# Reading the interface of a minibinder against a thioesterase family protein

The target, a thioesterase family protein or possibly one domain of it: METFTCTVPVRFSDLDAAGVVNNAVYATYLEEARVAFAREVVGIDGHDEFPFFVVSLDLEYHAPIRELADVTVAVTVQHVGETSFTLAYELTVDDHLVAEAETVQVAVDFETGEKRPVPEEWRARLG

The 65-residue starting binder: PNFFALAAAFIGAPRPGDRLRIRYDPERNRVVADFTSPDPARNEEVIVDIGPDGYSVRVRRRPVN

Backbone model:
Amino acid sequence: METFTCTVPVRFSDLDAAGVVNNAVYATYLEEARVAFAREVVGIDGHDEFPFFVVSLDLEYHAPIRELADVTVAVTVQHVGETSFTLAYELTVDDHLVAEAETVQVAVDFETGEKRPVPEEWRARLG
Amino acid sequence: PNFFALAAAFIGAPRPGDRLRIRYDPERNRVVADFTSPDPARNEEVIVDIGPDGYSVRVRRRPVN
């Protein structure tokens, strides 16, 4: 799959007193997009577990978000490893780039805490 | 909670060219966030140590000359 696109609304609570989205909220937008990606691309029911830990996040800021708007997030699968996969994100507001990011998710067995292979249903859809 | 978002919350408002890198260190059970800027006086490091009773946060700013 090349690119999945979704929108995430900027909420009043996302803005600080100066009317600018706080940097931590960008990470929240990535999380929301990742959940939407899992539901729509992989086909999990949204009620099932996300059997991955996020182990790294890289985020490059390009412009502030200063108003209530929709953030468009384009999500691309960059790489699928044995126990992990990498997502790349492009965040835009009104067609202007505001941020770029990558996250790495590692499949884990939550009962034991150990790494495991990317589940087959995920691997089939990721790549 | 989302420890990546938690670590990012201690970092100030972003400007163009700023970069945030967050990694989980499983050996120490900690999250390390490195915030870097074209203006190095704005660089920060945030460390979240996760333990059985909760977590602790340390913040380091790089001094300017």

The site combined an exposed strand of the target, from Phe53 to Tyr61, with a neighbouring helical stretch that included Asn23 and Ala24. The binder's first strand, Gly17 to Tyr24, paired with that edge through backbone hydrogen bonds to target Tyr61, Leu59, Leu57 and Val55. Its first helix and the following loop lay alongside, and binder Asn2 formed a hydrogen bond with target Glu31.

All structures and binding outcomes here were computed, and none was measured by experiment. Each design was built from the incumbent, the best design so far, and compared with it. Substituted residues always belong to the binder.

## Serine in place of Ile11, valine in place of Phe35

Loop residue Ile11 rested against target Asn23 and hydrogen-bonded to it through the backbone, while Phe35, on the second strand, grazed target Tyr61. The design ranked about level with the start and was not kept. Serine still touched Asn23, without the hydrogen bond, and valine made no lasting contact. Neither original side chain appeared essential.

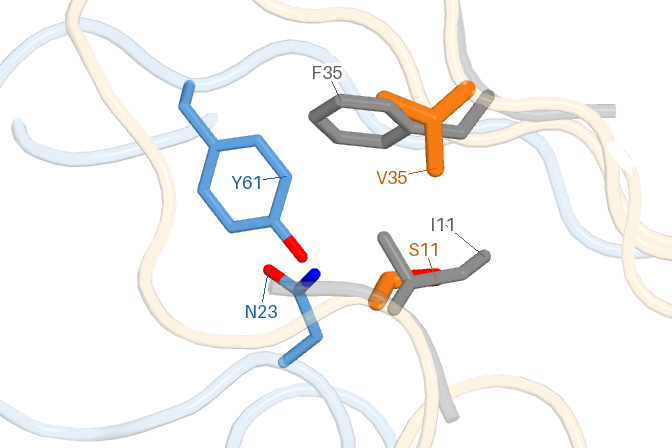
Serine at 11 and valine at 35 with target Asn23 and Tyr61; in close-ups, old side chains are gray, new ones orange and target residues blue. These views use one predicted model apiece and draw its polar contacts as dashes; the text goes by what most predictions agree on, which may be fewer bonds.

## Tryptophan in place of Phe4, phenylalanine in place of Leu20

Phe4, in the first helix, lay across target Val54 through Leu57, and Leu20 paired with the backbone of target Leu59. The substitutions were predicted to weaken binding greatly. Tryptophan lost Leu57, while phenylalanine kept the pairing and reached target Tyr61. Either larger side chain may have fitted poorly against the strand.

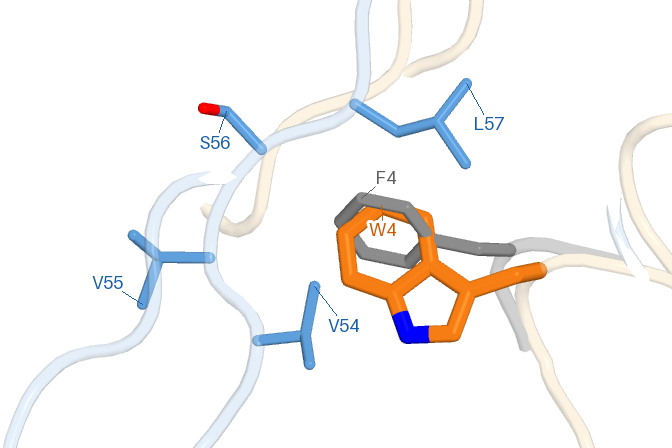
Tryptophan in place of Phe4, with target Val54 through Leu57.

## Leucine in place of Ile11, alanine in place of Pro16, threonine in place of Ser56

Ile11 contacted target Asn23, loop residue Pro16 leaned on target His62, and the binder's Ser56, on its fourth strand, had no steady partner. The ranking hardly moved, and the incumbent stayed. Leucine and alanine preserved the packing, although the hydrogen bond at 11 disappeared, and threonine remained uninvolved. Both loop positions seemed tolerant.

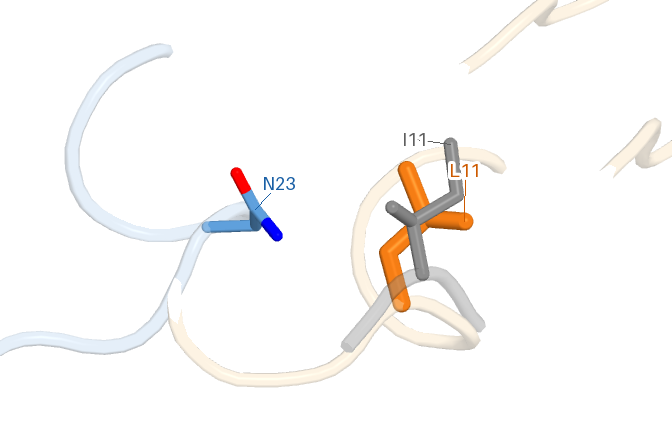
Leucine in place of Ile11, with target Asn23.

## Tryptophan in place of Arg15, leucine in place of Arg19, methionine in place of Tyr24

Arg15 brushed target Tyr61 from the loop, Arg19 skimmed target Asp58 through Tyr61, and Tyr24 paired with and packed against target Val55. This design ranked far worse, and its position on the target could not be modelled reliably. Removing two positive charges near an acidic stretch may have mattered, but there were no trustworthy contacts to check.

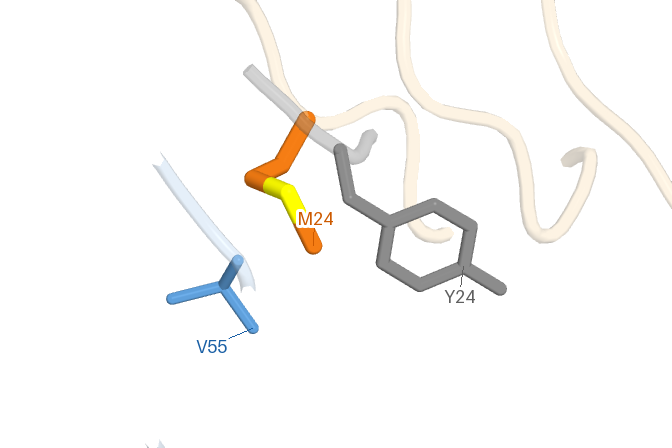
Methionine in place of Tyr24, overlaid on the earlier design's pose, with target Val55.

## Lysine in place of Pro14, phenylalanine in place of Pro16, glutamine in place of Arg19

Pro14 sat against target Asn23 and Tyr61, Pro16 met target His62, and Arg19 touched the target strand only lightly. A large predicted loss followed. Yet lysine hydrogen-bonded to target Asn23 and the Val21 backbone, phenylalanine retained His62, and glutamine reached target Glu60. The contacts did not explain the loss; removing two prolines may have loosened the loop.

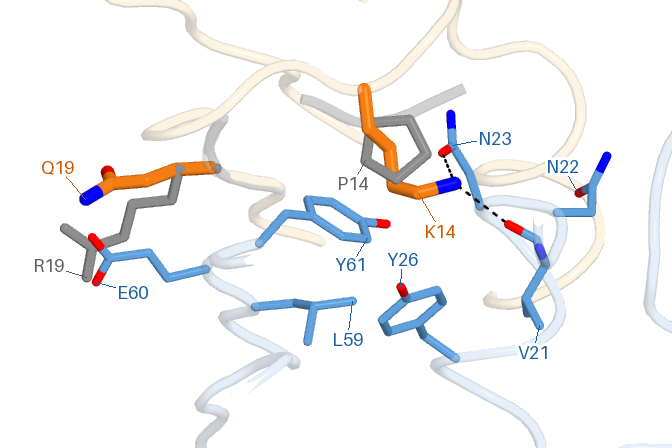
Lysine at 14 and glutamine at 19, with target residues including Val21, Asn23, Glu60 and Tyr61.

## Valine in place of Ala8, isoleucine in place of Asp18, methionine in place of Arg23

Helix residue Ala8 touched target Ala24, and Asp18 paired with and lay against target Tyr61. Arg23 contacted target Ser56 and formed a salt bridge with target Asp58. The design ranked much worse and yielded no dependable binding arrangement. Crowding at 8 or the loss of either charged side chain could have been responsible.

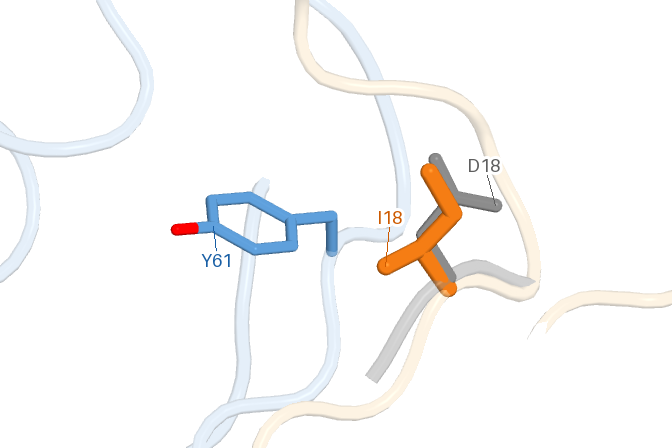
Isoleucine in place of Asp18, with target Tyr61.

## Lysine in place of Pro16, lysine in place of Arg23, arginine in place of Tyr24

The original residues contacted target His62, Ser56 and Asp58, and Val55, respectively. Predicted binding was essentially unchanged, so the incumbent remained. Lys16 kept His62 and Arg24 kept both contacts with Val55, but Lys23 lost the salt bridge. That bridge was apparently dispensable here, and arginine's long aliphatic stem may have stood in for the tyrosine ring.

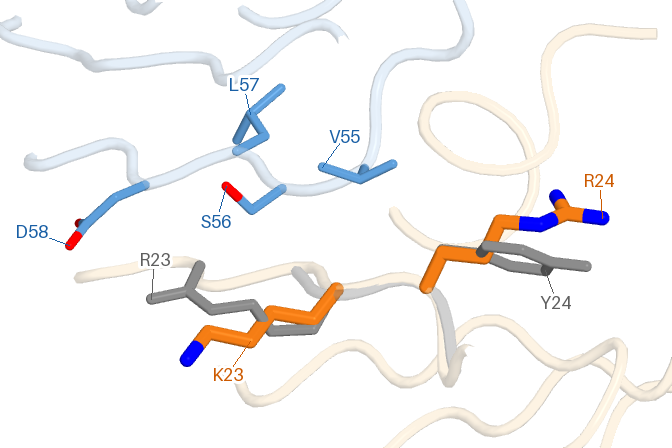
Lysine at 23 and arginine at 24, with target Val55 through Asp58.

## Threonine in place of Ile11, threonine in place of Asp18, valine in place of Leu20

Ile11 met target Asn23, while Asp18 and Leu20 paired with target Tyr61 and Leu59. The combination ranked worse. Thr11 hydrogen-bonded to Asn23 without packing against it, both strand pairings survived, and valine touched Leu59, but binder Tyr24 no longer packed against target Val55. The substitutions may have subtly shifted the strand.

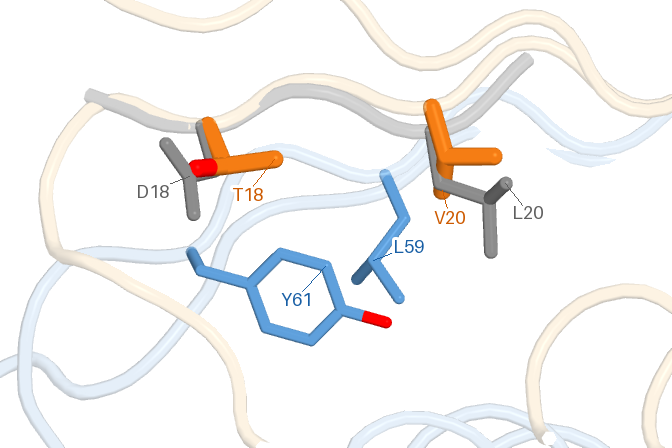
Valine at 20 and threonine at 18, with target Leu59 and Tyr61.

## Tryptophan in place of Asp18, tryptophan in place of Leu20, threonine in place of Arg23

These strand residues faced target Tyr61, Leu59, and Ser56 and Asp58, respectively. Replacing them was predicted to destabilize the complex severely. Trp18 retained Tyr61, and Trp20 touched target Leu57, Leu59 and Tyr61 while hydrogen-bonding to Asn23 and Tyr61. However, the salt bridge at 23 vanished, binder Ile22 lost its packing with Leu57, and Ile11 lost its hydrogen bond. The bulky rings may have gained contacts by displacing their neighbours.

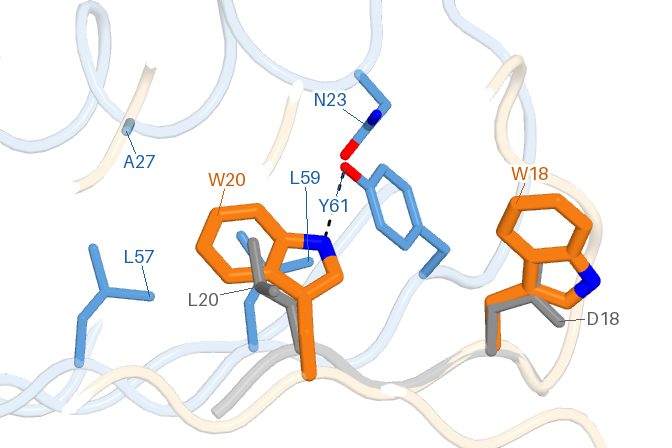
Tryptophans at 18 and 20, with target Asn23, Ala27, Leu57, Leu59 and Tyr61.

## Phenylalanine in place of Asp18, asparagine in place of Arg21

Asp18 lay against target Tyr61, and Arg21 formed a salt bridge with target Asp58. The predicted loss was large. Phenylalanine kept only the backbone pairing, and asparagine offered Asp58 a neutral hydrogen bond. Binder Phe35 reached Tyr61, but Arg23 and Tyr24 lost packing against target Ser56 and Val55, suggesting a disturbance along the strand.

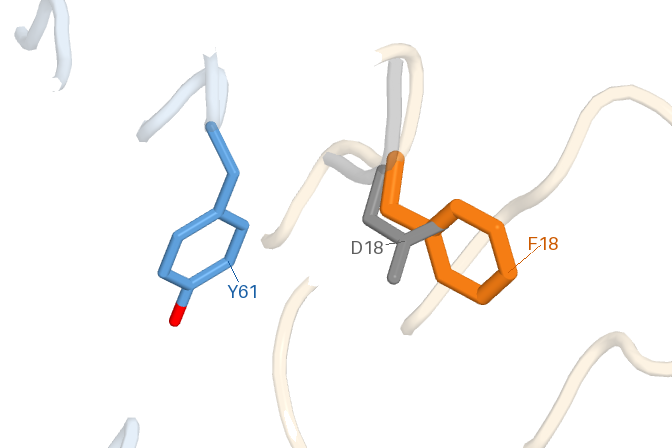
Phenylalanine in place of Asp18, with target Tyr61.

## Leucine in place of Ile11, arginine in place of Glu44

Ile11 packed against and hydrogen-bonded to target Asn23, whereas Glu44, on the third strand, had no stable target contact. This design ranked better and became the incumbent, carrying both substitutions forward. Leucine kept only the packing, and arginine found no partner, so direct contacts did not explain the gain. The charge reversal might have suited this acidic target, but it was never tested alone.

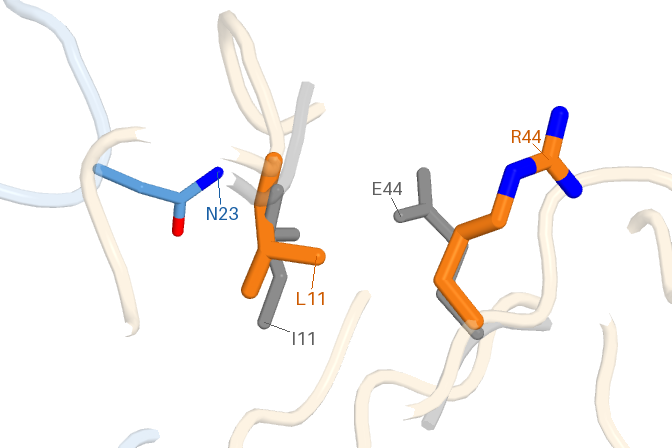
Leucine at 11 and arginine at 44, with target Asn23.

## Glutamine in place of Ala13, valine in place of Tyr24

In the new incumbent, loop residue Ala13 grazed target Asp16, Val20 and Asn23, while Tyr24 touched target Phe53 and Val55. The substitutions were predicted to weaken binding. Valine retained those contacts and glutamine hydrogen-bonded to Asp16. Binder Ala8 and Leu11 both lost packing against Asn23, although Leu11 gained a backbone hydrogen bond to it, so the loop may have settled less snugly.

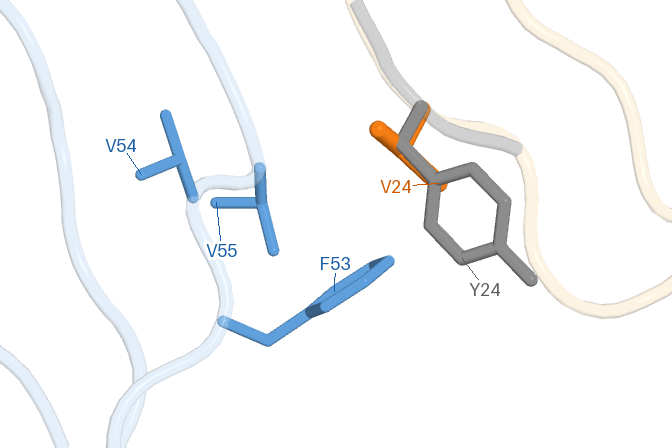
Valine in place of Tyr24, with target Phe53, Val54 and Val55.

## Histidine in place of Pro14, valine in place of Asp18, asparagine in place of Arg19

Pro14 nestled among target Asn23, Tyr26 and Tyr61, Asp18 met Tyr61, and Arg19 now formed a salt bridge with target Glu60. The design fell far below the incumbent. Histidine additionally reached target Ala63 and Pro64, and valine held Tyr61, but asparagine lost the bridge. Binder residues 8, 11 and 16 also lost packing, consistent with a displaced loop.

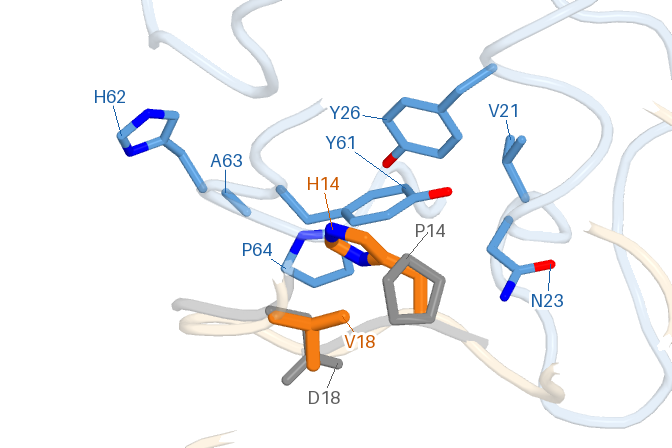
Histidine at 14 and valine at 18, with target residues including Asn23, Tyr26, Tyr61 and Pro64.

## Valine in place of Phe4, isoleucine in place of Pro16, lysine in place of Arg21

Phe4 covered target Val54 through Leu57, Pro16 touched target His62, and Arg21 now only skimmed target Leu57 and Asp58. Predicted binding weakened sharply. Valine met only target Ala27, isoleucine scarcely reached His62, and lysine rested against Asp58. Binder Arg19 switched its bridge from target Glu60 to Asp58. Uncovering the strand beneath Phe4 was a plausible cost, though not an isolated one.

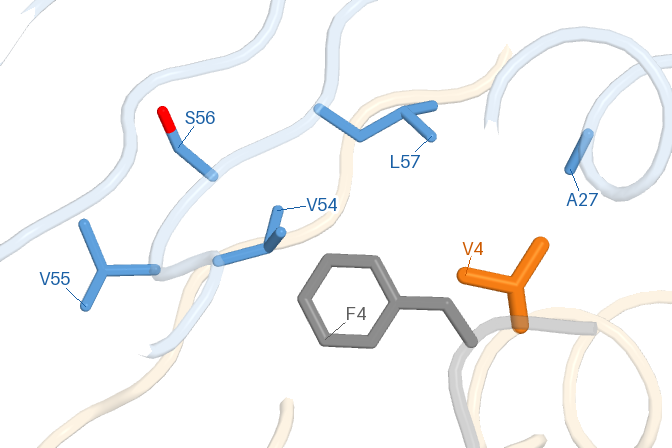
Valine in place of Phe4, with target Ala27 and Val54 through Leu57.

## Proline in place of Ala8, glutamine in place of Arg15

Ala8 packed against target Asn23 and Ala24, and Arg15 lightly touched target Tyr61. The pair brought a predicted loss. Glutamine remained peripheral, while proline made no steady contact. Binder Arg19 again switched to target Asp58, and Arg23 lost its bridge there. Proline lacks the backbone hydrogen that helices rely on, so it may have distorted this one.

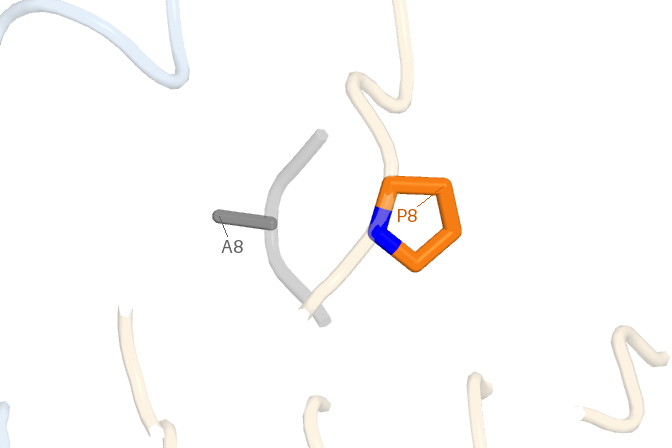
Proline in place of Ala8, with the old binder overlaid on the new pose and no target residue near enough to draw.

## Tryptophan in place of Phe4, valine in place of Pro16, methionine in place of Leu20

Phe4 spanned target Val54 through Leu57, Pro16 met target His62, and Leu20 now packed against target Leu59 besides pairing with it. The design ranked far worse. Tryptophan kept the same partners, valine only brushed His62, and methionine's side chain moved from Leu59 to target Tyr61. Binder Asn2 lost its bond to target Glu31, and Ala8 and Leu11 lost packing against target Asn23. The larger ring may have nudged the helix aside.

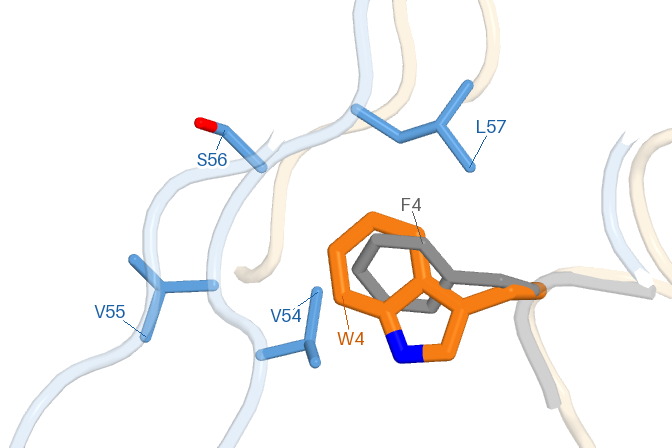
Tryptophan in place of Phe4, with target Val54 through Leu57.

## Methionine in place of Pro16, valine in place of Ile22

Pro16 leaned on target His62, and Ile22 paired with and packed against target Leu57. The substitutions were predicted to destabilize the complex. Both new residues kept these contacts, while binder Arg19 gained a bridge to target Asp58 and Arg23 lost one. The cause was unclear, though the shorter valine may have filled the space beside Leu57 less well.

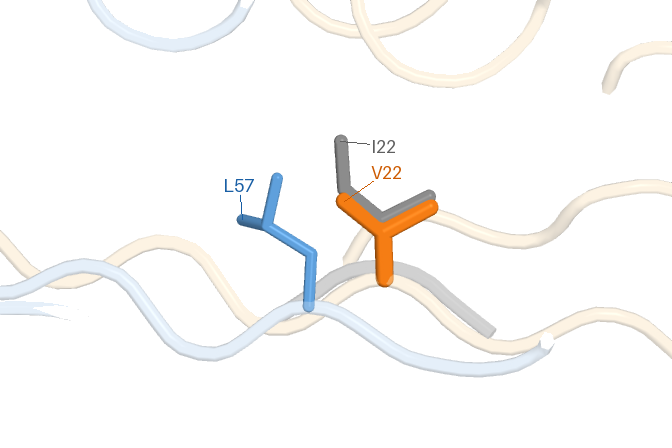
Valine in place of Ile22, with target Leu57.

## Isoleucine in place of Ala5, serine in place of Ala9, alanine in place of Pro16

In the first helix, Ala5 hardly reached target Ala24, Ala27 and Thr28, and Ala9 grazed target Asn22 and Ala24. Pro16 touched target His62. The design ranked better and replaced the incumbent. Isoleucine packed against Ala27 and Thr28, serine stayed marginal, and alanine retained His62. Binder Leu11 gained a backbone hydrogen bond to Asn22, Ala13 reached target Val20, and Leu20 reached target Tyr61, while Ala8 lost target Asn23. Isoleucine plausibly filled a gap between the helices, although its effect was not isolated.

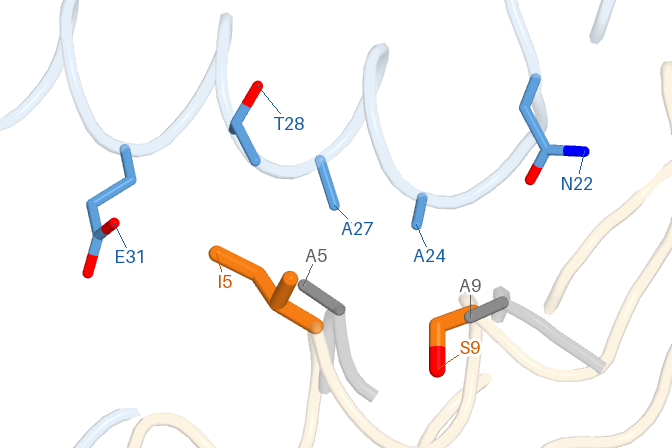
Isoleucine at 5 and serine at 9, with target Asn22, Ala24, Ala27, Thr28 and Glu31.

## What the target wants from a binder

The best design overall: PNFFILAASFLGAPRAGDRLRIRYDPERNRVVADFTSPDPARNREVIVDIGPDGYSVRVRRRPVN

It carried Ile5, Ser9, Leu11, Ala16 and Arg44, ranked far better than the start, and had a confidently predicted interface.

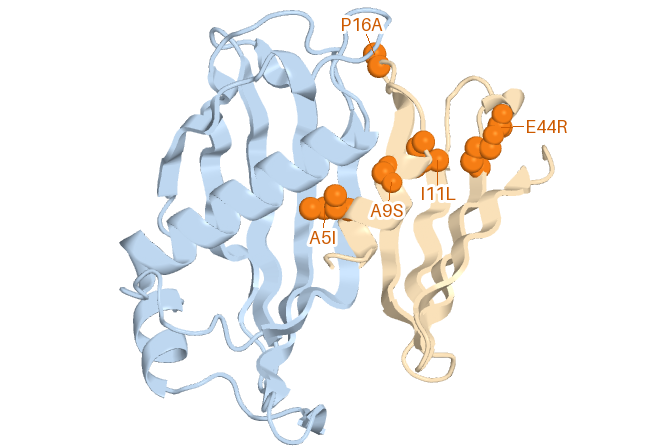
The final complex, with the target pale blue, the binder pale orange and side chains differing from the start as orange spheres.

The predictions favored a binder strand paired along target Val55 to Tyr61, backed by well-fitted hydrophobic side chains: Phe4 over target Val54 through Leu57, Ile5 against target Ala27 and Thr28, Leu20 against target Leu59, and Ile22 against target Leu57. They also favored a small alanine at 8, a compact proline at 14 among the target's tyrosines, aspartate at 18, and arginines at 19 and 21 near target Glu60 and Asp58. Binder positions 11, 16, 23 and 24 accepted some variation.

The changes to avoid, by these predictions, were resizing the side chains at 4 and 20, placing proline in the helix, and removing the charges at 18, 19 and 21. Because substitutions always came in groups, these preferences remained inferences. Several designs gained contacts yet ranked worse, so a new contact was best judged by what it displaced.